Researcher: A tryptophan on a target strand marks this site on the Prevent-host-death protein from Streptomyces. The binder is an 84-residue minibinder.

Target sequence: MSLRAAALRTALEHALDEPVHALAIPNGIRIQVPAPDNTDTGRWRAALAALRTADRWGSNDTTDAPEIWAVVQDEVNS

Starting binder: MILRFRADGKDRIARVIDLGDEVYLFIRAVDEPHKIGYFTFNKKTQEFKFEAASVALSEEEYKEAEEKGKKMDFSELREKLLNQ

Co-folded model of the target and the binder:
């Protein structure tokens, strides 16, 4: 896991006080964590600041427990 | 907060995260819950900006979502956000 991906995972765990799942994908890491309540602007502000450093990110809303996800791609072709 | 609106011929849902001057929006069609567009709305300029789409989309679908989002008529959503 790259330093950038590890930093993002740590930032999200700290922002949300939740375990953050990291899954290896062919060219990077996918990170996933439960979304905070929509009215918790403090946690959302912190989470969004971290998510802006990812290559792609989002939040699904198809369940009773929405999740935040992010993808951090490898910066070095190896 | 959840706002419902119509745009581009479909009923849509916006999940609204209001951070003050900047509002984050997670928008999807009611009948396409897995295709989520992520936008920001600037209260000062009253302009919407496309930020991201679901990573489950192919690269072609992602580009299509971006183009559609840039052209989407957000008139109804804008009114609802400003009248909160």
């Amino acid at each position: 896991m790259s330093l950038r991906a590890a930093a993002l995972r740590t930032a999200l765990e700290h922002a949300l006080d939740e375990p953050v799942h990291a899954l290896a994908i062919p060219n990077g890491i996918r990170i996933q964590v439960p979304a905070p309540d929509n009215t918790d602007t403090g946690r959302w502000r912190a989470a969004l600041a971290a998510l802006r450093t990812a290559d792609r990110w989002g939040s699904n809303d198809t369940t009773d427990a929405p999740e935040i996800w992010a993808v951090v791609q490898d910066e070095v072709n190896s | 907060m959840i706002l419902r609106f119509r745009a581009d011929g479909k009923d849509r849902i916006a999940r609204v995260i209001d951070l003050g001057d900047e509002v984050y929006l997670f928008i999807r069609a009611v009948d396409e819950p897995h295709k989520i567009g992520y936008f920001t709305f600037n209260k000062k300029t009253q302009e919407f900006k496309f930020e991201a789409a679901s990573v489950a989309l192919s690269e072609e679908e992602y580009k299509e979502a971006e183009e559609k989002g840039k052209k989407m008529d957000f008139s109804e959503l804008r009114e609802k956000l400003l009248n909160q």

Modeller: The structures are predicted, and each effect comes from comparing modelled interfaces, so nothing here is measured.

Researcher: The binder's Tyr24 touches target Leu48 and hydrogen-bonds to Arg52, while binder Arg28 pairs with target Asp61. What does Y24R/R28V do?

Modeller: Computed binding goes down, and the binder cannot be placed reliably. Putting a positive charge near target Arg52 while removing a salt bridge may be responsible.

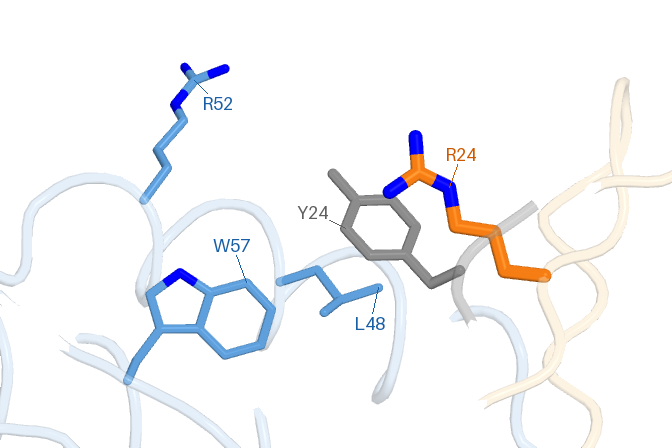
Y24R, old side chain gray and new orange, with target Leu48, Arg52 and Trp57 in blue. Here and below, any dashes link polar atoms that lie close in one sampled model; the description keeps to bonds found in a majority of the models.

Researcher: Y24L/F26Q replaces that tyrosine and binder Phe26, which rests against target Trp44, Trp57 and Ser59. What happens?

Modeller: It is predicted to boost binding greatly and becomes the baseline. The binder shifts, its Leu24 meeting target Trp44 and its Gln26 grazing the surface. Binder Tyr62 gains a hydrogen bond to the target's Trp57 backbone. Replacing both rings may allow better seating, though neither edit is isolated.

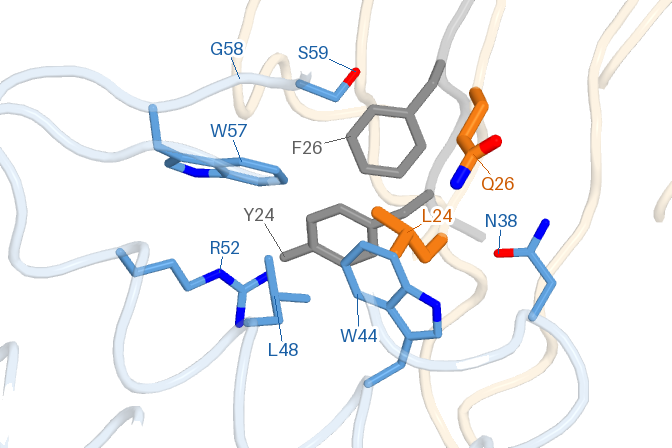
Y24L/F26Q with target Asn38, Trp44, Leu48 and Trp57.

Researcher: And L24K/E59D, changing that leucine and a glutamate hydrogen-bonded to target Gln73?

Modeller: The calculation strongly disfavors it. No reliable arrangement emerges, perhaps because lysine brings charge into the hydrophobic contact with target Trp44.

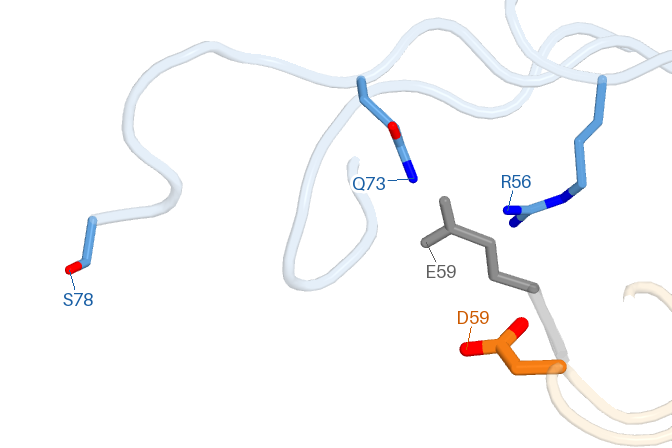
E59D with target Arg56 and Gln73.

Researcher: Binder Glu22 forms a salt bridge with target Arg52, and binder Tyr62 lies against target Arg56 and Trp69. How does E22K/Y62W fare?

Modeller: It is predicted to be harmful. Tryptophan keeps the tyrosine's contacts, so repulsion between the new lysine and target Arg52 seems the likelier cause.

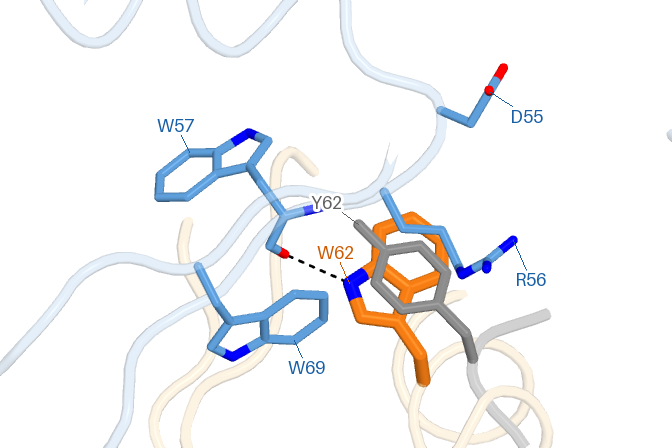
Y62W with target Arg56, Trp57 and Trp69.

Researcher: What about Q26R/T40A/S54D? The old residues only brush the target, near Trp44, Arg52 and Ser59 respectively.

Modeller: Computed binding falls sharply. The aspartate hydrogen-bonds to target Ser59, but binder Ile17 loses target Asn38. These contacts hardly explain so large a drop.

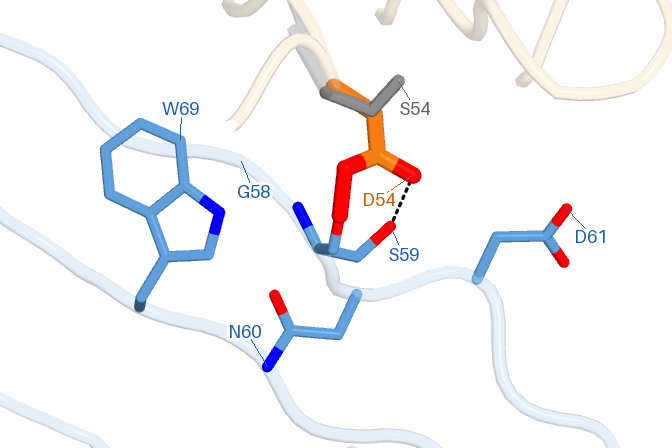
S54D with target Ser59 and Asp61.

Researcher: Binder Leu19 nestles against target Thr41, Trp44 and Arg45. What if L19Y/E59Q changes it along with the glutamate bonded to target Gln73?

Modeller: That is predicted to diminish binding. Tyrosine touches target Arg45 and Leu48 but loses Trp44 and a backbone hydrogen bond, while glutamine finds no lasting partner. The ring may fit poorly where leucine sits.

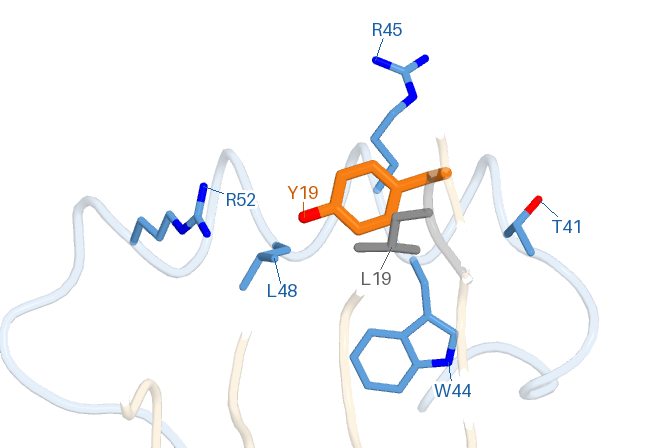
L19Y with target Trp44, Arg45 and Leu48.

Researcher: And E51Q/S54Q/E59N? Binder Glu51 pairs with target Arg52 and touches Trp57, the serine skims target Ser59, and the other glutamate bonds to target Gln73.

Modeller: This design is predicted to be very damaging. Binder Gln54 and Asn59 form hydrogen bonds to target Ser59 and Arg56 respectively, but these apparently cannot offset losses that include the salt bridge.

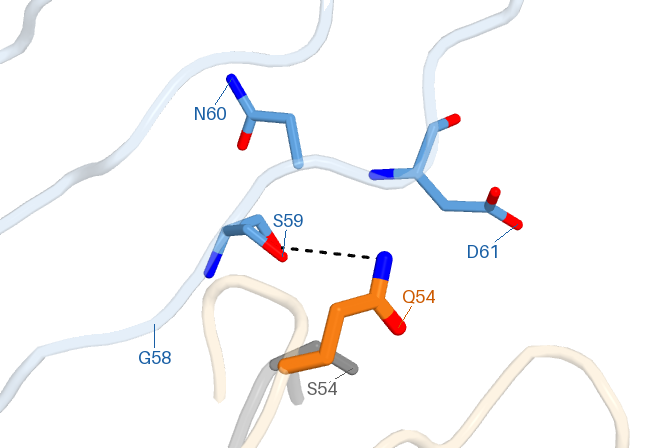
S54Q with target Ser59, Asn60 and Asp61.

Researcher: Binder Arg15 just reaches target Asn38, and binder Ala52 sits against target Trp57. What does R15N/A52G give?

Modeller: Computed binding goes up, and both edits join the baseline. The new residues make little contact, but binder Ala53 gains a backbone-to-backbone hydrogen bond with target Trp57, and binder Glu51 settles against target Arg52. Glycine may let the strands approach, though its share is uncertain.

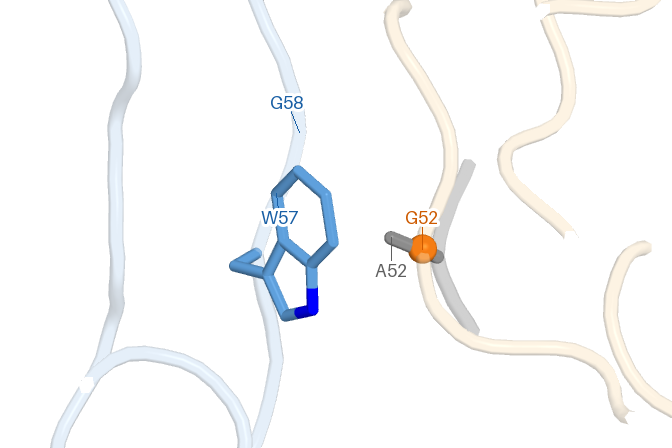
A52G with target Trp57 and Gly58.

Researcher: Binder Gln26 now hydrogen-bonds to target Asn38. How about E22F/Q26R, which also replaces a partner of target Arg52?

Modeller: It is heavily disfavored by the calculation. Arginine pairs with target Asp61, but phenylalanine scarcely reaches Arg52. The lost salt bridge is a likely cost.

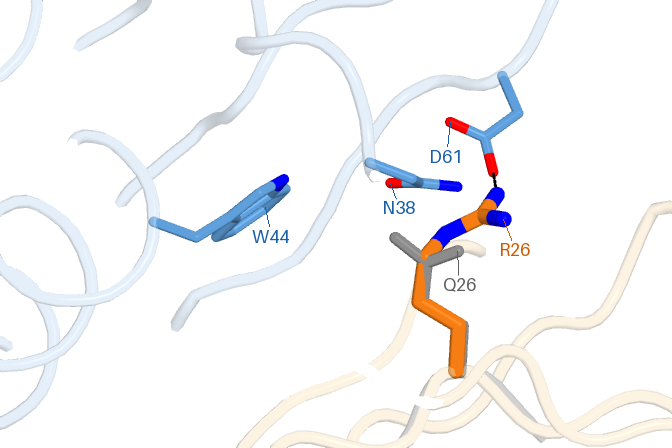
Q26R with target Asn38, Trp44 and Asp61.

Researcher: E22D/Y62L changes the same glutamate and the tyrosine against target Arg56 and Trp69. What follows?

Modeller: Predicted binding drops steeply. Aspartate seems too short to hold the salt bridge, and leucine loses both target Trp69 and the bond to the Trp57 backbone. Either could matter.

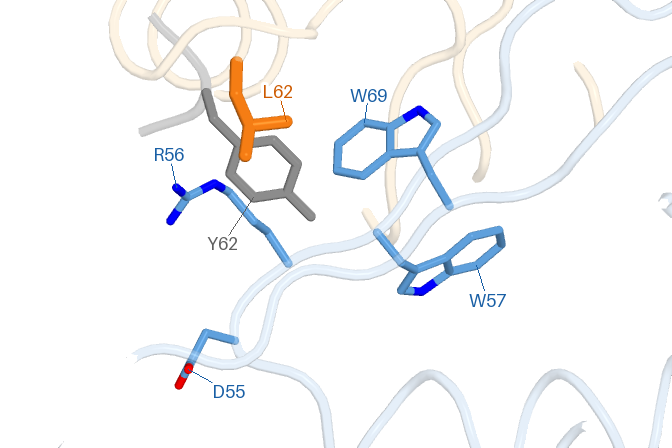
Y62L with target Arg56, Trp57 and Trp69.

Researcher: What of E51V/A53L/V55L? The glutamate contacts target Leu48, Arg52 and Trp57, the alanine bonds to the Trp57 backbone, and the valine grazes Ser59 and Trp69.

Modeller: The combination is predicted to be very harmful. Backbone bonds to target Trp57 survive, but binder Val51 loses target Leu48 and Arg52. That position probably needs both reach and negative charge.

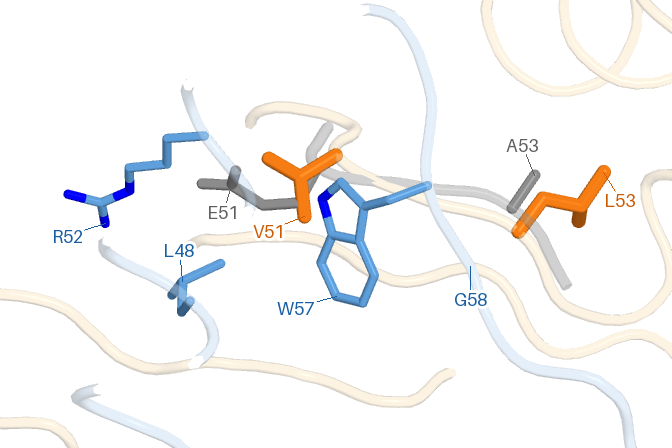
E51V/A53L with target Leu48, Arg52 and Trp57.

Researcher: Binder Asp18 lightly touches target Thr41, beside the leucine on the target's Trp44 helix. How does D18L/L19F compare?

Modeller: The calculation disfavors it. Binder Leu18 takes over the packing against target Thr41, Trp44 and Arg45, while phenylalanine keeps only a backbone hydrogen bond. The exchange apparently falls short of the original fit.

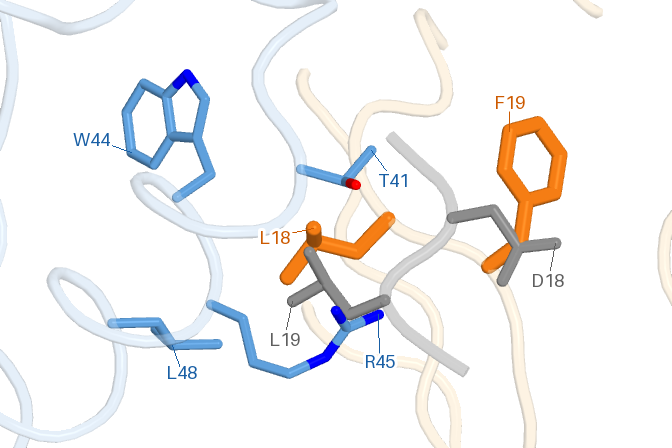
D18L/L19F with target Thr41, Trp44 and Arg45.

Researcher: And I17Y/Y62W? Binder Ile17 contacts target Asn38, Thr41 and Trp44, and the tyrosine still lies against target Arg56 and Trp69.

Modeller: Computed binding goes far down. Binder Tyr17 hydrogen-bonds to target Asn38 but leaves Thr41 and Trp44, and the new tryptophan loses target Trp69. Reduced hydrophobic packing is a plausible reason.

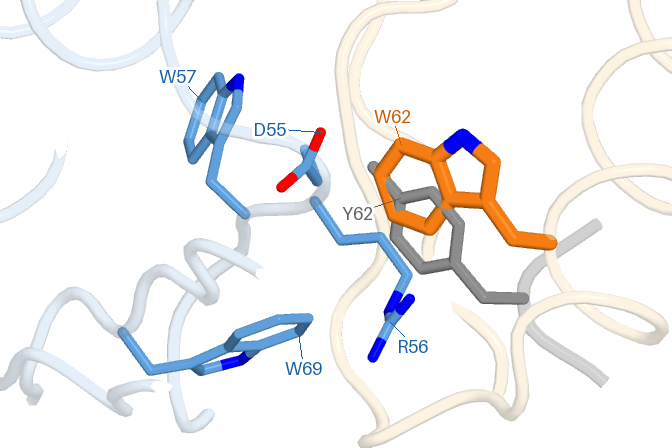
Y62W with target Asp55, Arg56, Trp57 and Trp69.

Researcher: Binder Lys49 sits near the similarly charged target Arg52, and binder Met72 has no regular partner. What does K49E/M72Q do?

Modeller: It is predicted to be harmless but no improvement, so the baseline stays. Neither new residue holds a contact, suggesting that the repulsion removed is minor.

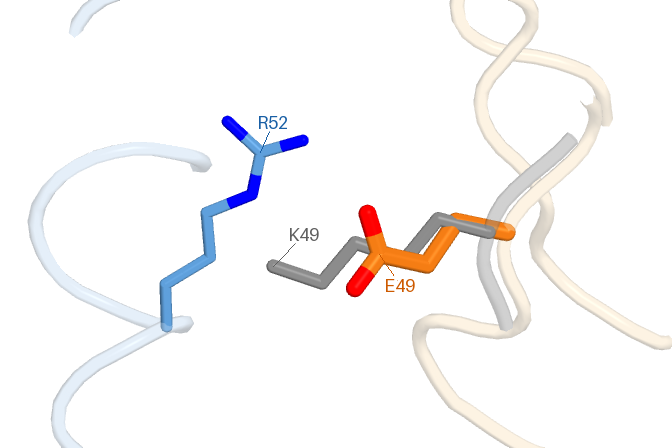
K49E with target Arg52.

Researcher: What about Q26R/A53G, at the glutamine bonded to target Asn38 and the alanine bonded to target Trp57?

Modeller: Computed binding is about level, and the baseline is kept. Arginine pairs with target Asp61 and glycine adds a backbone bond to Ser59, perhaps offsetting contacts lost at target Arg52 and Trp57. Q26R can therefore be accommodated in some settings.

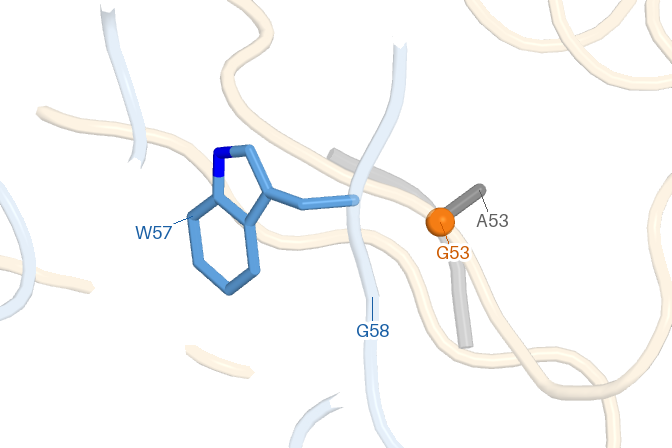
A53G with target Trp57 and Gly58.

Researcher: I17S/V55F changes the isoleucine against target Trp44 and the valine skimming Ser59 and Trp69. What is the effect?

Modeller: It is predicted to be damaging. Serine bonds to the target's Asn38 backbone and phenylalanine finds no stable contact. Both binder positions 17 and 19 lose target Trp44, probably a costly loss of cover.

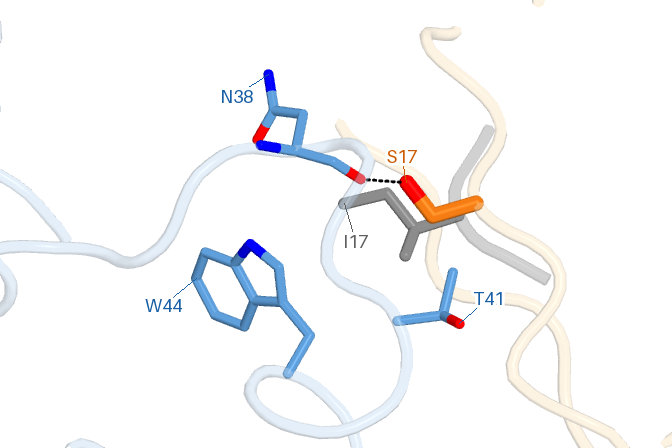
I17S with target Asn38, Thr41 and Trp44.

Researcher: And V55N/L57E/E64K, changing that valine and two residues without steady target contacts?

Modeller: This is predicted to be advantageous and becomes the baseline. Binder Glu57 forms a salt bridge with target Arg30, bonds through its backbone to target Arg56 and rests against Trp69. Since the other two add no contacts, L57E is the likeliest contributor, though it is not tested alone.

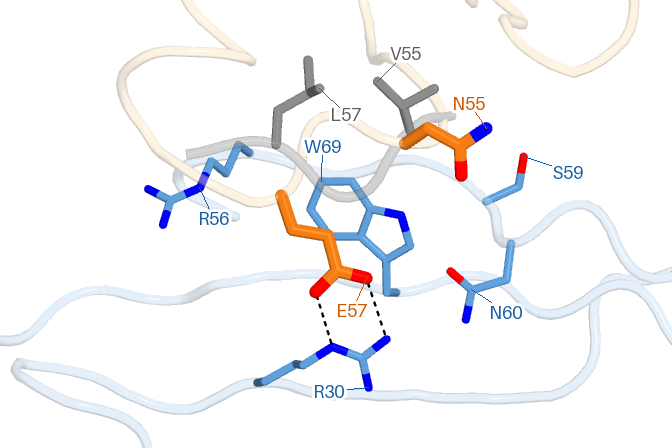
V55N/L57E with target Arg30, Arg56 and Trp69.

Researcher: How does I17K/A53N/Y62R fare? The isoleucine touches target Asn38 and Trp44, the alanine bonds to Trp57, and the tyrosine meets Arg56 and Trp69.

Modeller: Computed binding declines. Lysine and asparagine keep those partners, but arginine loses target Trp69 and binder Leu19 loses target Trp44. Poorer packing on both tryptophans may explain it.

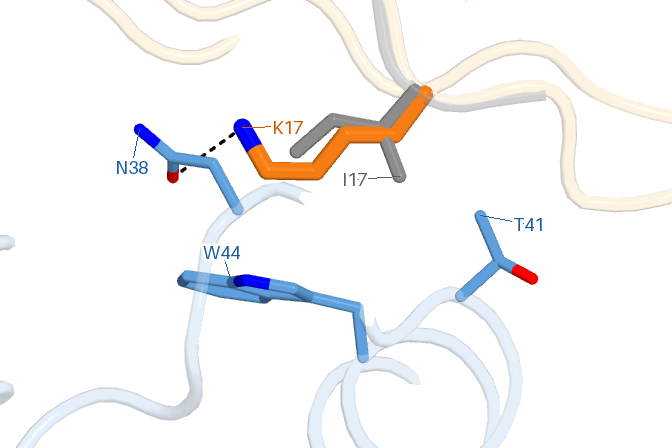
I17K with target Asn38, Thr41 and Trp44.

Researcher: What about L19E/N55T/S58W? The leucine lies against target Trp44 and Arg45, the asparagine brushes Ser59 and Trp69, and the serine grazes Arg56.

Modeller: It is predicted to diminish binding severely. There is no trustworthy placement to inspect, but a charge in the leucine's hydrophobic seat is a reasonable suspect.

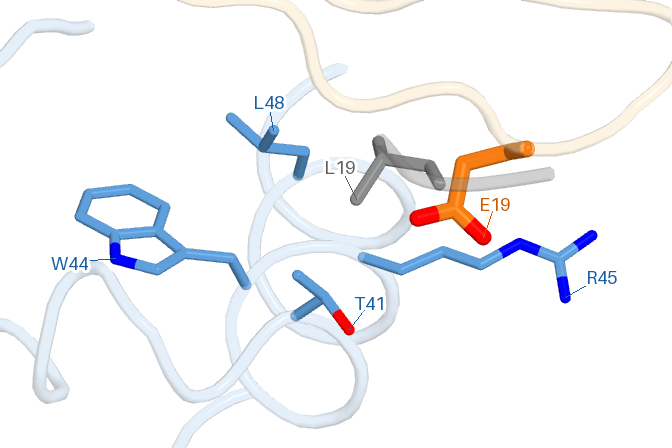
L19E with target Trp44 and Arg45.

Researcher: Which design is best overall?

Modeller: The one carrying R15N/Y24L/F26Q/A52G/V55N/L57E/E64K. Its interface is modelled with confidence, and its predicted binding is far better than that of the starting binder.

Final binder: MILRFRADGKDRIANVIDLGDEVLLQIRAVDEPHKIGYFTFNKKTQEFKFEGASNAESEEEYKKAEEKGKKMDFSELREKLLNQ

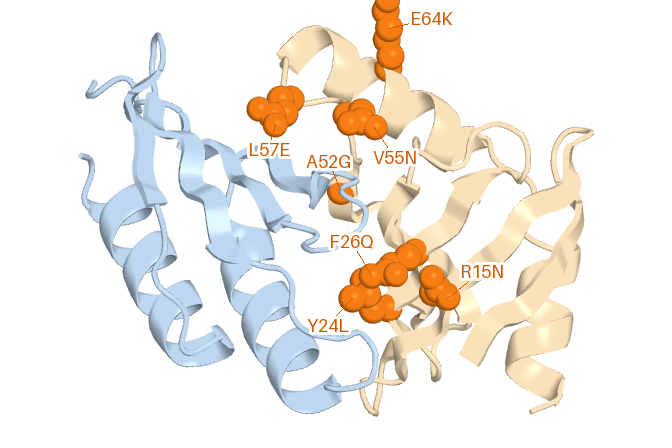
The final complex, target pale blue and binder pale orange, with side chains that differ from the start as orange spheres.

Researcher: So what does this target want from a binder?

Modeller: The predictions favor aliphatic side chains around target Trp44, supplied by binder Ile17, Leu19 and Leu24, with Gln26 alongside. They favor glutamates that reach the target's arginines: binder Glu22 and Glu51 for Arg52, and binder Glu57 for Arg30. At target Trp57 they favor close backbone pairing through binder positions 51 to 53, with glycine in the middle. Binder Tyr62 covers target Arg56 and Trp69, while binder Tyr38, never varied, lies along target Trp57 to Ser59.

Because the edits come in groups, preferences at single positions remain inferences. The calculation disfavors designs that put rings or charges at binder positions 17 and 19, serine at 17 or positive charge at 24, and those that replace Glu22, Glu51 or Tyr62. An added hydrogen bond seldom appears to repay the loss of packing on target Trp44 or of a salt bridge to target Arg52.